The target is a bacterial DUF5678 domain-containing protein, or possibly one domain of it.

Target sequence: MAVGDFMTKEEIYAEFESEWIVLKDPVVENYEVKGGILVSHGKDRDAVYAKMSEIPIPRSIATMYTGKIPKGTAVVI

Starting antibody Fv, numbered sequentially along each chain: VH: EVQLVESGGGLVQPGGSLRLSCAASGFTFSEYWMSWVRQAPGKGLEWVANINADGSNTYYLDSLKGRFTISRDNAKNSLYLQMNSLRAEDTAVYYCARYQKRSSKDPSPWGQGTLVTVSS VL: DIQMTQSPSSLSASVGDRVTITCRASQGIYDDLAWYQQKPGKAPKLLLYAADKLASGVPSRFSGSGSGTDFTLTISSLQPEDFATYYCQQNYSYPWTFGQGTKVEIK

This is the structural model for those sequences.
């Protein structure tokens, strides 16, 4: 799987372990990202997010992190 | 056992067409992205095309767009490559390959290949 | 396009030697790098994926390292069955590209 691939959320989570993800043209259902075109991925968030500036406007972008929430992180319901 | 078997290669004149097939067995074919990769005689490997699991997205080497079409039939566990307007530089052994998921330790063998010769 | 450059293009080594093959990408590819072994007249065989993950059934004398642009395949103790050509391949971006290959001969 490569930059430019359309990937489902399930494919992204299976492929990339504890990585930051930038998607363009995301598919959103019920306010949840279901997939999108891979723009960048990697373990260095700043390097991955820097690729967002290369997408022409108007643009639709989603970001994801495929890692776990660290233990001890508060979750407000 | 995961197995991939290519077929449909042969001798064809420039401008001709061929359809390659790849029969898959030993795994859930519909869950995997698939590739075609070719190797000209005595040369290195060249990626040709990818197709996603349900066949909804395809990707090609730019120089082959419009001439080559990758497709799949998940009901028949089969991958295809339609090759039109063939040229001498398309002469190669064509392999099908299953994408190696990073989350899986399953074997991802290639097929043994099928030879396409484009010659007048 | 991302060019993949392998070094050396060929080598000869003795059984038991430690062999190192390098692969350099023309731009950063993170760890989206695979290594293949191909023997004459045979299909390529996947050795490593994601730069350092050993494929199923591959002997532990094979290992990989690197990230970004510089990658290494190591054979810790060369065996007679390791005579082959080795290819690196990036799957970071299209087109997917292979190195030109490294031929390993056993003496």
């Amino acid at each position: 799987m490569a930059v430019g691939d359309f990937m489902t959320k399930e494919e992204i989570y299976a492929e990339f372990e504890s990585e930051w993800i930038v998607l363009k043209d995301p598919v959103v259902e019920n306010y949840e990202v279901k997939g999108g075109i891979l723009v960048s991925h990697g373990k260095d968030r700043d390097a991955v997010y820097a690729k967002m500036s290369e997408i022409p406007i108007p643009r639709s972008i989603a970001t994801m992190y495929t890692g776990k929430i660290p233990k001890g992180t508060a979750v407000v319901i | 056992e995961v197995q991939l078997v290519e077929s449909g290669g042969g001798l064809v004149q420039p401008g001709g067409s061929l359809r390659l097939s790849c029969a898959a067995s030993g795994f859930t074919f519909s869950e995997y992205w698939m590739s075609w990769v070719r190797q000209a005689p005595g040369k290195g490997l060249e990626w040709v095309a990818n197709i996603n699991a349900d066949g909804s997205n395809t990707y090609y080497l730019d120089s082959l767009k419009g001439r080559f079409t990758i497709s799949r039939d998940n009901a028949k566990n089969s991958l295809y490559l339609q090759m039109n307007s063939l040229r001498a530089e398309d002469t190669a052994v064509y392999y099908c390959a299953r994408y190696q998921k990073r989350s899986s330790k399953d074997p991802s063998p290639w097929g043994q290949g099928t030879l396409v010769t484009v010659s007048s | 396009d991302i060019q993949m450059t392998q070094s050396p293009s060929s080598l000869s080594a003795s059984v038991g030697d430690r062999v190192t093959i390098t692969c350099r990408a023309s731009q950063g590819i993170y760890d989206d790098l695979a290594w293949y072994q191909q023997k004459p007249g045979k299909a390529p065989k996947l050795l490593l994926y994601a730069a350092d993950k050993l494929a199923s059934g591959v002997p532990s004398r094979f290992s990989g390292s690197g990230s970004g642009t510089d990658f290494t395949l190591t054979i810790s103790s060369l065996q007679p069955e390791d005579f082959a050509t080795y290819y690196c391949q990036q799957n970071y971006s299209y087109p997917w590209t292979f190195g030109q290959g490294t031929k390993v001969e056993i003496k």

All structures and changes in binding described here come from computation, and none has been measured.

The first trial is VL Y30F/Y94A. VL Y30, in CDR-L1, rests against target H41, while VL Y94, in CDR-L3, lies against target A2 and D5 and hydrogen-bonds to D5. Predicted affinity decreases relative to the starting design, and the variant has no reliable pose. Losing the bond to D5 is a plausible cause, but the two mutations cannot be separated here. The starting design remains the running best.

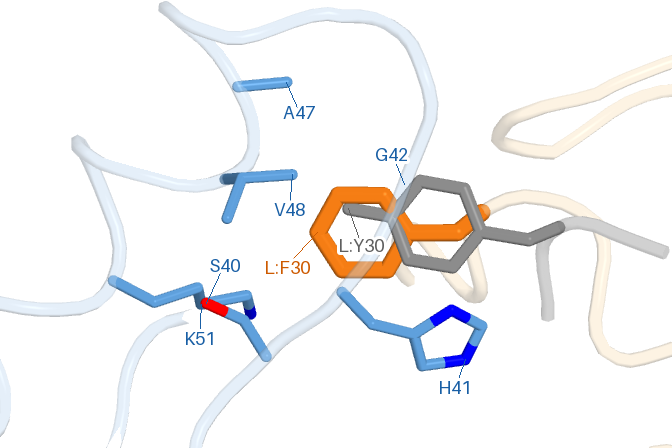
VL Y30F near target S40, H41 and G42, with the old side chain in gray, the new one in orange and target residues in blue. Only one of the repeated predictions is pictured each time, with dashes for its possible hydrogen bonds; the description keeps to bonds found in a majority of the models.

Next is VH S103K, in CDR-H3, where the serine only grazes target A14. The mutation is computed to be favorable and joins the running best. The lysine lies along target A14, E15 and E17, hydrogen-bonds to the backbone of Y13 and forms a salt bridge with E17. A long, positive side chain probably suits this acidic stretch, which serine is too short to engage.

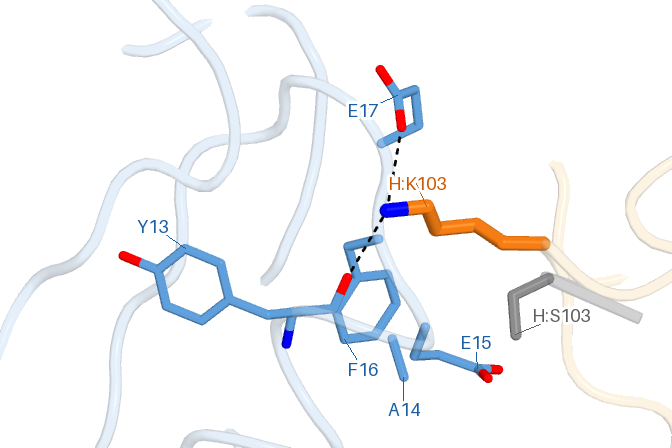
VH S103K with target residues Y13 through E17.

VH R102N changes the neighboring arginine, which contacts target E15 and F16, makes a backbone hydrogen bond with E15 and pairs with E19 in a salt bridge. Predicted affinity decreases sharply, so the arginine stays. No dependable pose emerges, but asparagine presumably lacks both the reach and the charge to pair with E19.

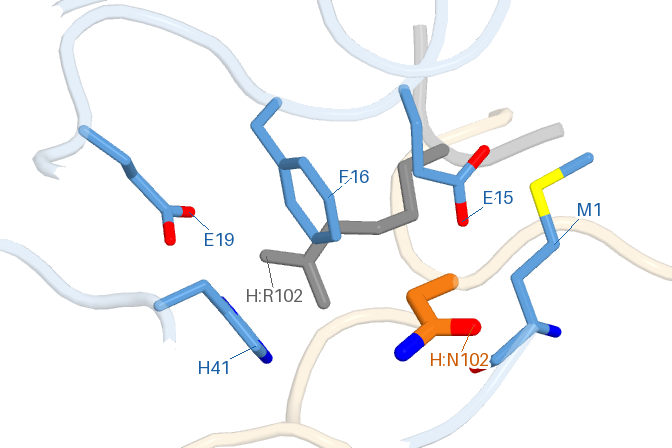
VH R102N, overlaid on the earlier design's pose, with target E15, F16, E19 and H41.

Also in CDR-H3, VH Y99L replaces a tyrosine that sits against target M1 and E15, hydrogen-bonding to E15 and to the M1 backbone. This is computed to be strongly unfavorable and is dropped. The pose is uncertain, though leucine is shorter and its side chain cannot make the tyrosine's hydrogen bonds.

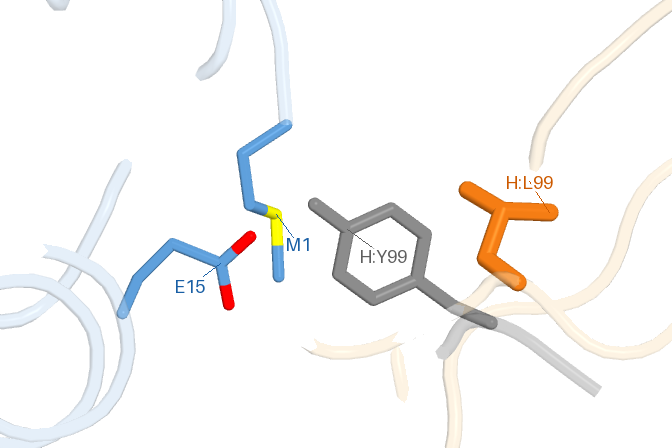
VH Y99L beside target M1 and E15.

VH Y99D puts aspartate in place of that same tyrosine, between target M1 and E15. A large decrease in predicted affinity follows, with no trustworthy pose, and the tyrosine is kept. Aspartate offers little surface to the methionine and would likely bring a negative charge close to E15.

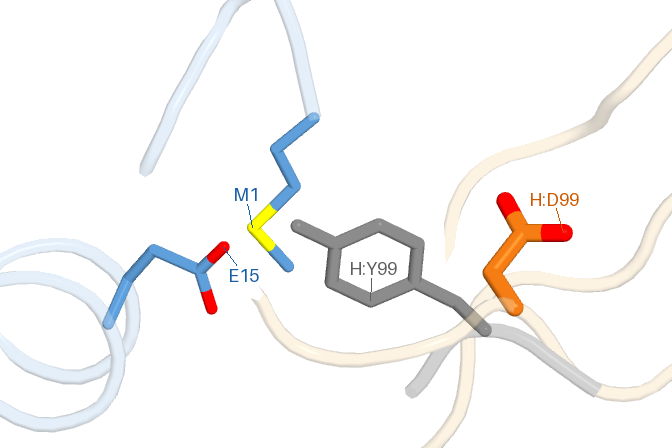
VH Y99D beside target M1 and E15.

The pair VH Y99L/K103L exchanges both the tyrosine bonded to target M1 and E15 and the lysine bonded to target Y13 and E17. It is computed to be unfavorable and is set aside. Neither leucine can supply the polar contact it replaces. The penalty is smaller than for VH Y99L alone, but without a reliable pose that difference is unexplained, and it is weak grounds for preferring leucine at VH 103.

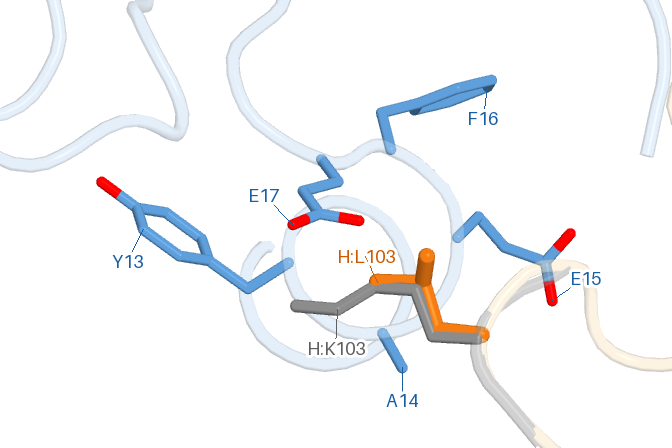
VH K103L with target residues Y13 through E17.

VL Y94R returns to the tyrosine that covers target A2 and hydrogen-bonds to D5. Predicted affinity is essentially unchanged, and the running best keeps its tyrosine. The arginine forms a salt bridge with target D5 and a hydrogen bond to the G4 backbone. Those gains may be offset by the loss of the ring's packing and of a nearby bond from VL N91 to the target M1 backbone.

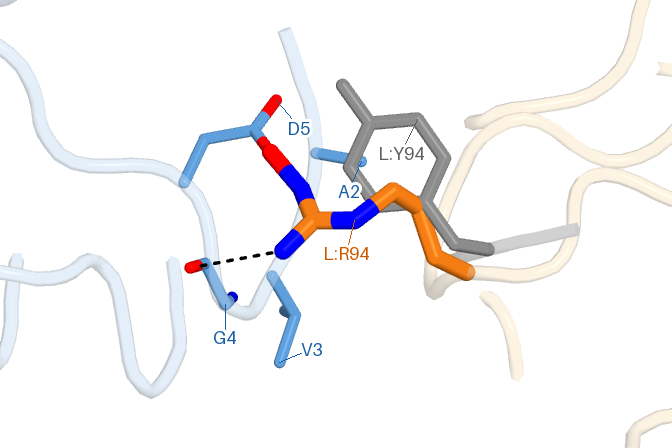
VL Y94R along target A2, V3, G4 and D5.

With VH R102V, a small, branched hydrophobic residue replaces the arginine that contacts target E15, F16 and E19. The result is computed to be highly unfavorable, and it is discarded. The complex cannot be modelled with confidence. Since polar and nonpolar replacements both fare badly, arginine's length and charge are probably what matter.

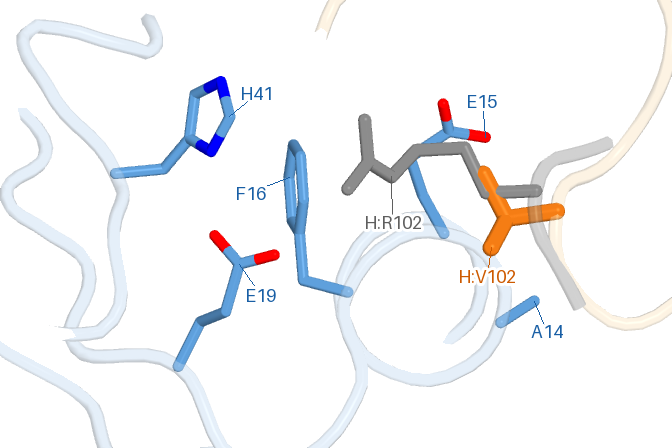
VH R102V near target E15, F16, E19 and H41.

In CDR-L3, VL Y92S alters a residue whose side chain leans on target V3 and whose backbone hydrogen-bonds to the backbone of that valine. Predicted affinity decreases, so the tyrosine is retained. Serine preserves the backbone bond but loses the packing, which suggests that the ring makes its own contribution. Other contacts shift too: VH W33 loses its packing on target E11, and VL Y30 trades target G42 for S40.

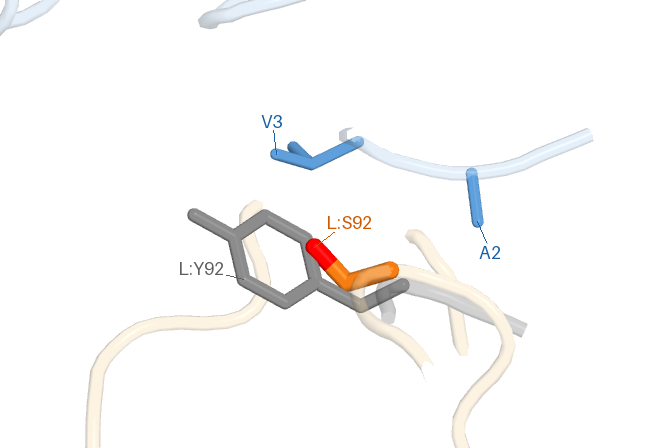
VL Y92S next to target A2 and V3.

VH N57S shortens a CDR-H2 asparagine that just brushes target F6. The change is computed to be unfavorable and is not carried forward. The variant's pose is unreliable, and so faint an original contact does not explain the result.

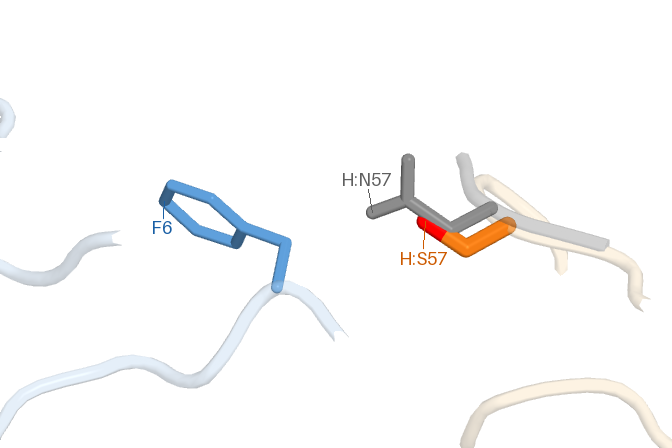
VH N57S near target F6.

VL Y94W tries a larger aromatic ring where tyrosine meets target A2 and D5. Predicted affinity decreases greatly, leaving the running best as it is. There is no credible pose to inspect. Tryptophan does have a hydrogen-bond donor, but its bulky, rigid ring may be unable to present it to D5 as tyrosine and arginine present theirs.

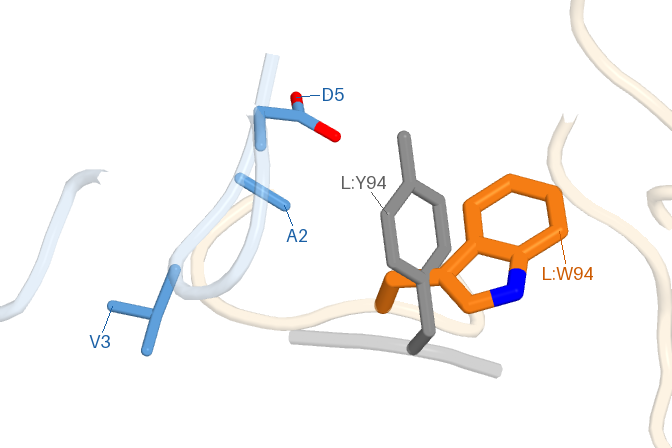
VL Y94W, superimposed on the earlier design's pose, with target A2, V3 and D5.

The next trial combines VH Y99R with VL N91L, in CDR-L3. Both original residues hydrogen-bond to the backbone of target M1, and the tyrosine also packs against M1 and bonds to E15. Together the mutations are computed to be favorable, and both enter the running best.

VH R99 still lies against target M1, whereas VL L91 only skims M1 and A2. The old hydrogen bonds are gone, as is the packing of VL W96 on M1, so the contacts do not account for the gain. Unlike leucine or aspartate at VH 99, arginine offers a long side chain with a charge suited to the acidic surroundings, although no salt bridge appears. Neither mutation is tested alone, so the credit belongs to the pair.

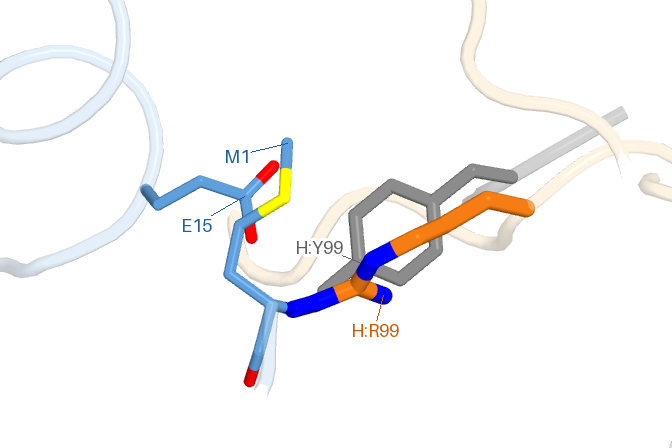
VH Y99R beside target M1 and E15.

VH K101N changes a CDR-H3 lysine that makes only glancing contact with target E15. Predicted affinity increases, and the mutation is adopted. The asparagine fits against E15 and hydrogen-bonds both to it and to the backbone of target A14. Meanwhile VH K103 gains packing on target F16, and VL Y30 loses its packing on target E19. A short, well-placed amide apparently does more at this helix than a positive charge with no steady partner.

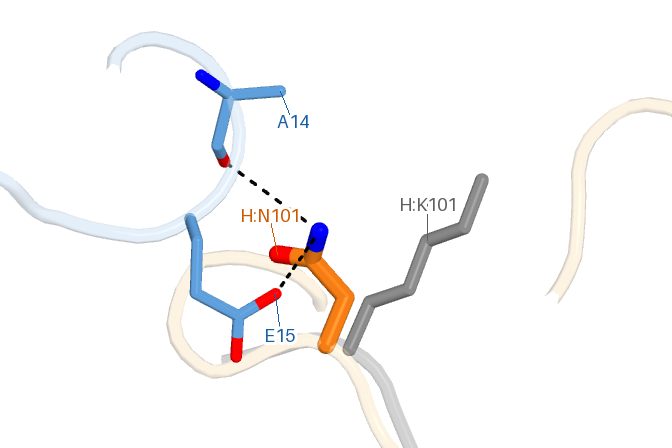
VH K101N with target A14 and E15.

VL S93I enlarges a CDR-L3 serine that lightly touches target A2 and V3. The effect is computed to be about neutral, and the serine stays. Isoleucine does pack against V3, but that extra hydrophobic contact seems to add little, perhaps because VL Y92 already covers the valine.

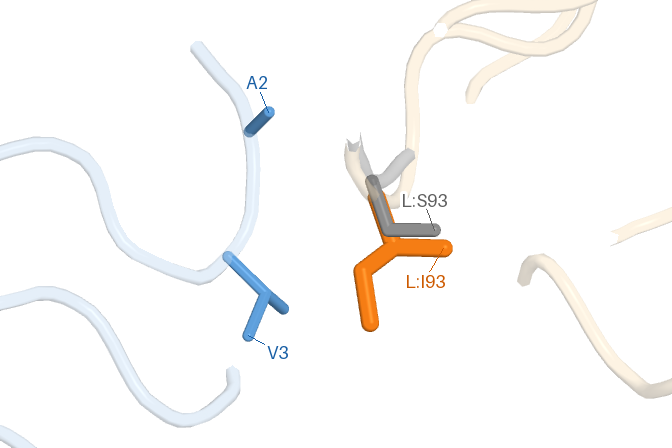
VL S93I next to target A2 and V3.

In CDR-H1, VH S30R replaces a serine with no persistent target contact. Predicted affinity hardly moves, and the mutation is left out. The arginine finds no lasting partner either, which suggests that added positive charge does little this far from the target.

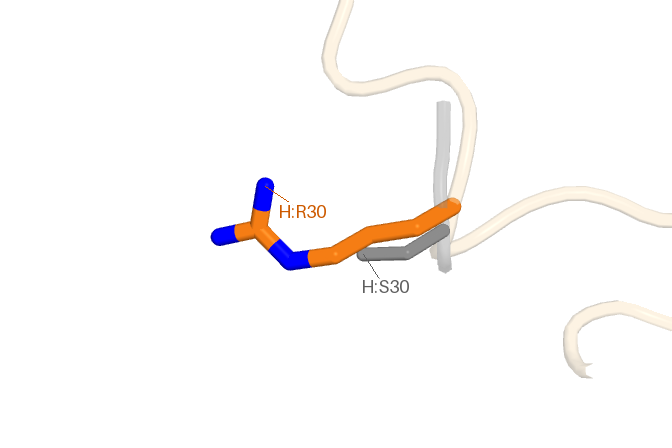
VH S30R, with no target residue close enough to be drawn.

VL W96I changes a CDR-L3 tryptophan that, in the running best, packs against target A2. This is computed to be favorable and is carried forward. Isoleucine makes only marginal contact with A2, so no new interaction explains the increase. The smaller side chain might relieve crowding near VH R99 and VL L91, but that is a guess.

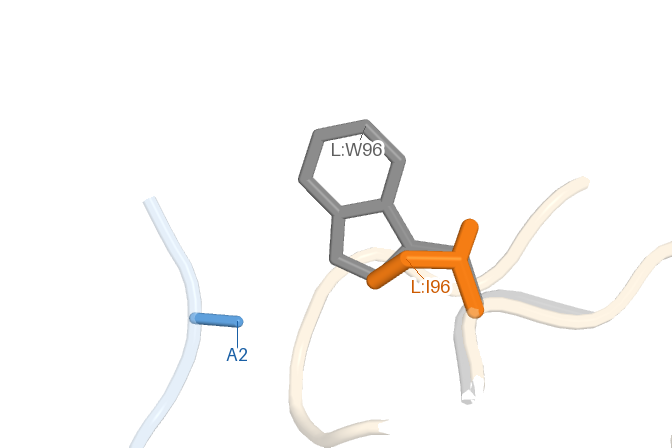
VL W96I near target A2.

VL Y94F removes just the hydroxyl from the tyrosine that rests on target A2 and hydrogen-bonds to D5. Predicted affinity decreases steeply, and the tyrosine remains. Although the pose is uncertain, so small a change points to the bond with D5 as the key feature. That fits the other variants: arginine engages D5 and is tolerated, alanine cannot engage it, and tryptophan probably has the wrong geometry.

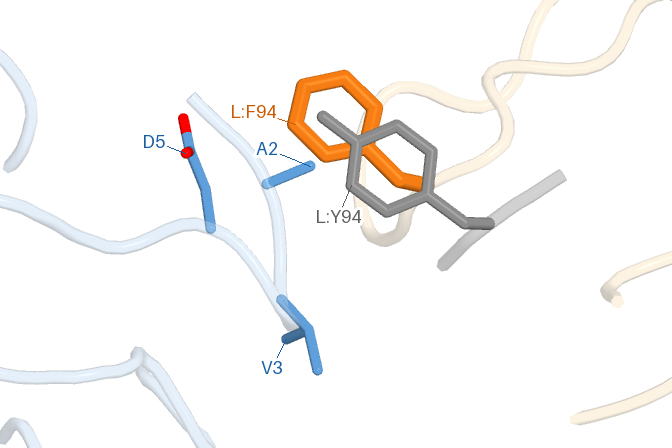
VL Y94F with target A2, V3 and D5.

The best design overall carries VH Y99R/K101N/S103K and VL N91L/W96I. Its predicted affinity is much higher than that of the starting design, and its interface is modelled with confidence.

Final sequence: VH: EVQLVESGGGLVQPGGSLRLSCAASGFTFSEYWMSWVRQAPGKGLEWVANINADGSNTYYLDSLKGRFTISRDNAKNSLYLQMNSLRAEDTAVYYCARRQNRKSKDPSPWGQGTLVTVSS VL: DIQMTQSPSSLSASVGDRVTITCRASQGIYDDLAWYQQKPGKAPKLLLYAADKLASGVPSRFSGSGSGTDFTLTISSLQPEDFATYYCQQLYSYPITFGQGTKVEIK

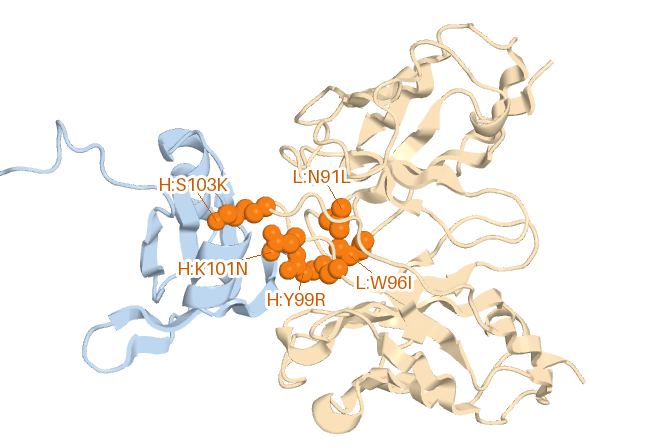
The whole final complex, with the target in pale blue, the binder in pale orange and side chains that differ from the start as orange spheres.

Against the target's acidic helix and the loop after it, the predictions favor long, positive side chains with specific partners: VH R102 for target E19 and VH K103 for target E17. Beside them, a short amide at VH 101 suits target A14 and E15. Along the target's N-terminal strand, they favor a hydrogen-bond donor at VL 94 that reaches D5, either tyrosine or arginine, and a ring at VL 92 to cover V3. Around target M1 and A2, they favor VH R99 together with VL L91, and in that setting isoleucine over tryptophan at VL 96.

Other modelled contacts are never tested individually: VH W33 with target M1, D5 and E11, VH Y59 with target D5 and F6, VL Y30 with target H41 to K43, and VL D32 with target H41.

The predictions argue against short, neutral residues at VH 102, leucine or aspartate at VH 99, phenylalanine or tryptophan at VL 94, and serine at VL 92 or VH 57. Extra hydrophobic bulk at VL 93 and extra charge at VH 30 bring no predicted benefit.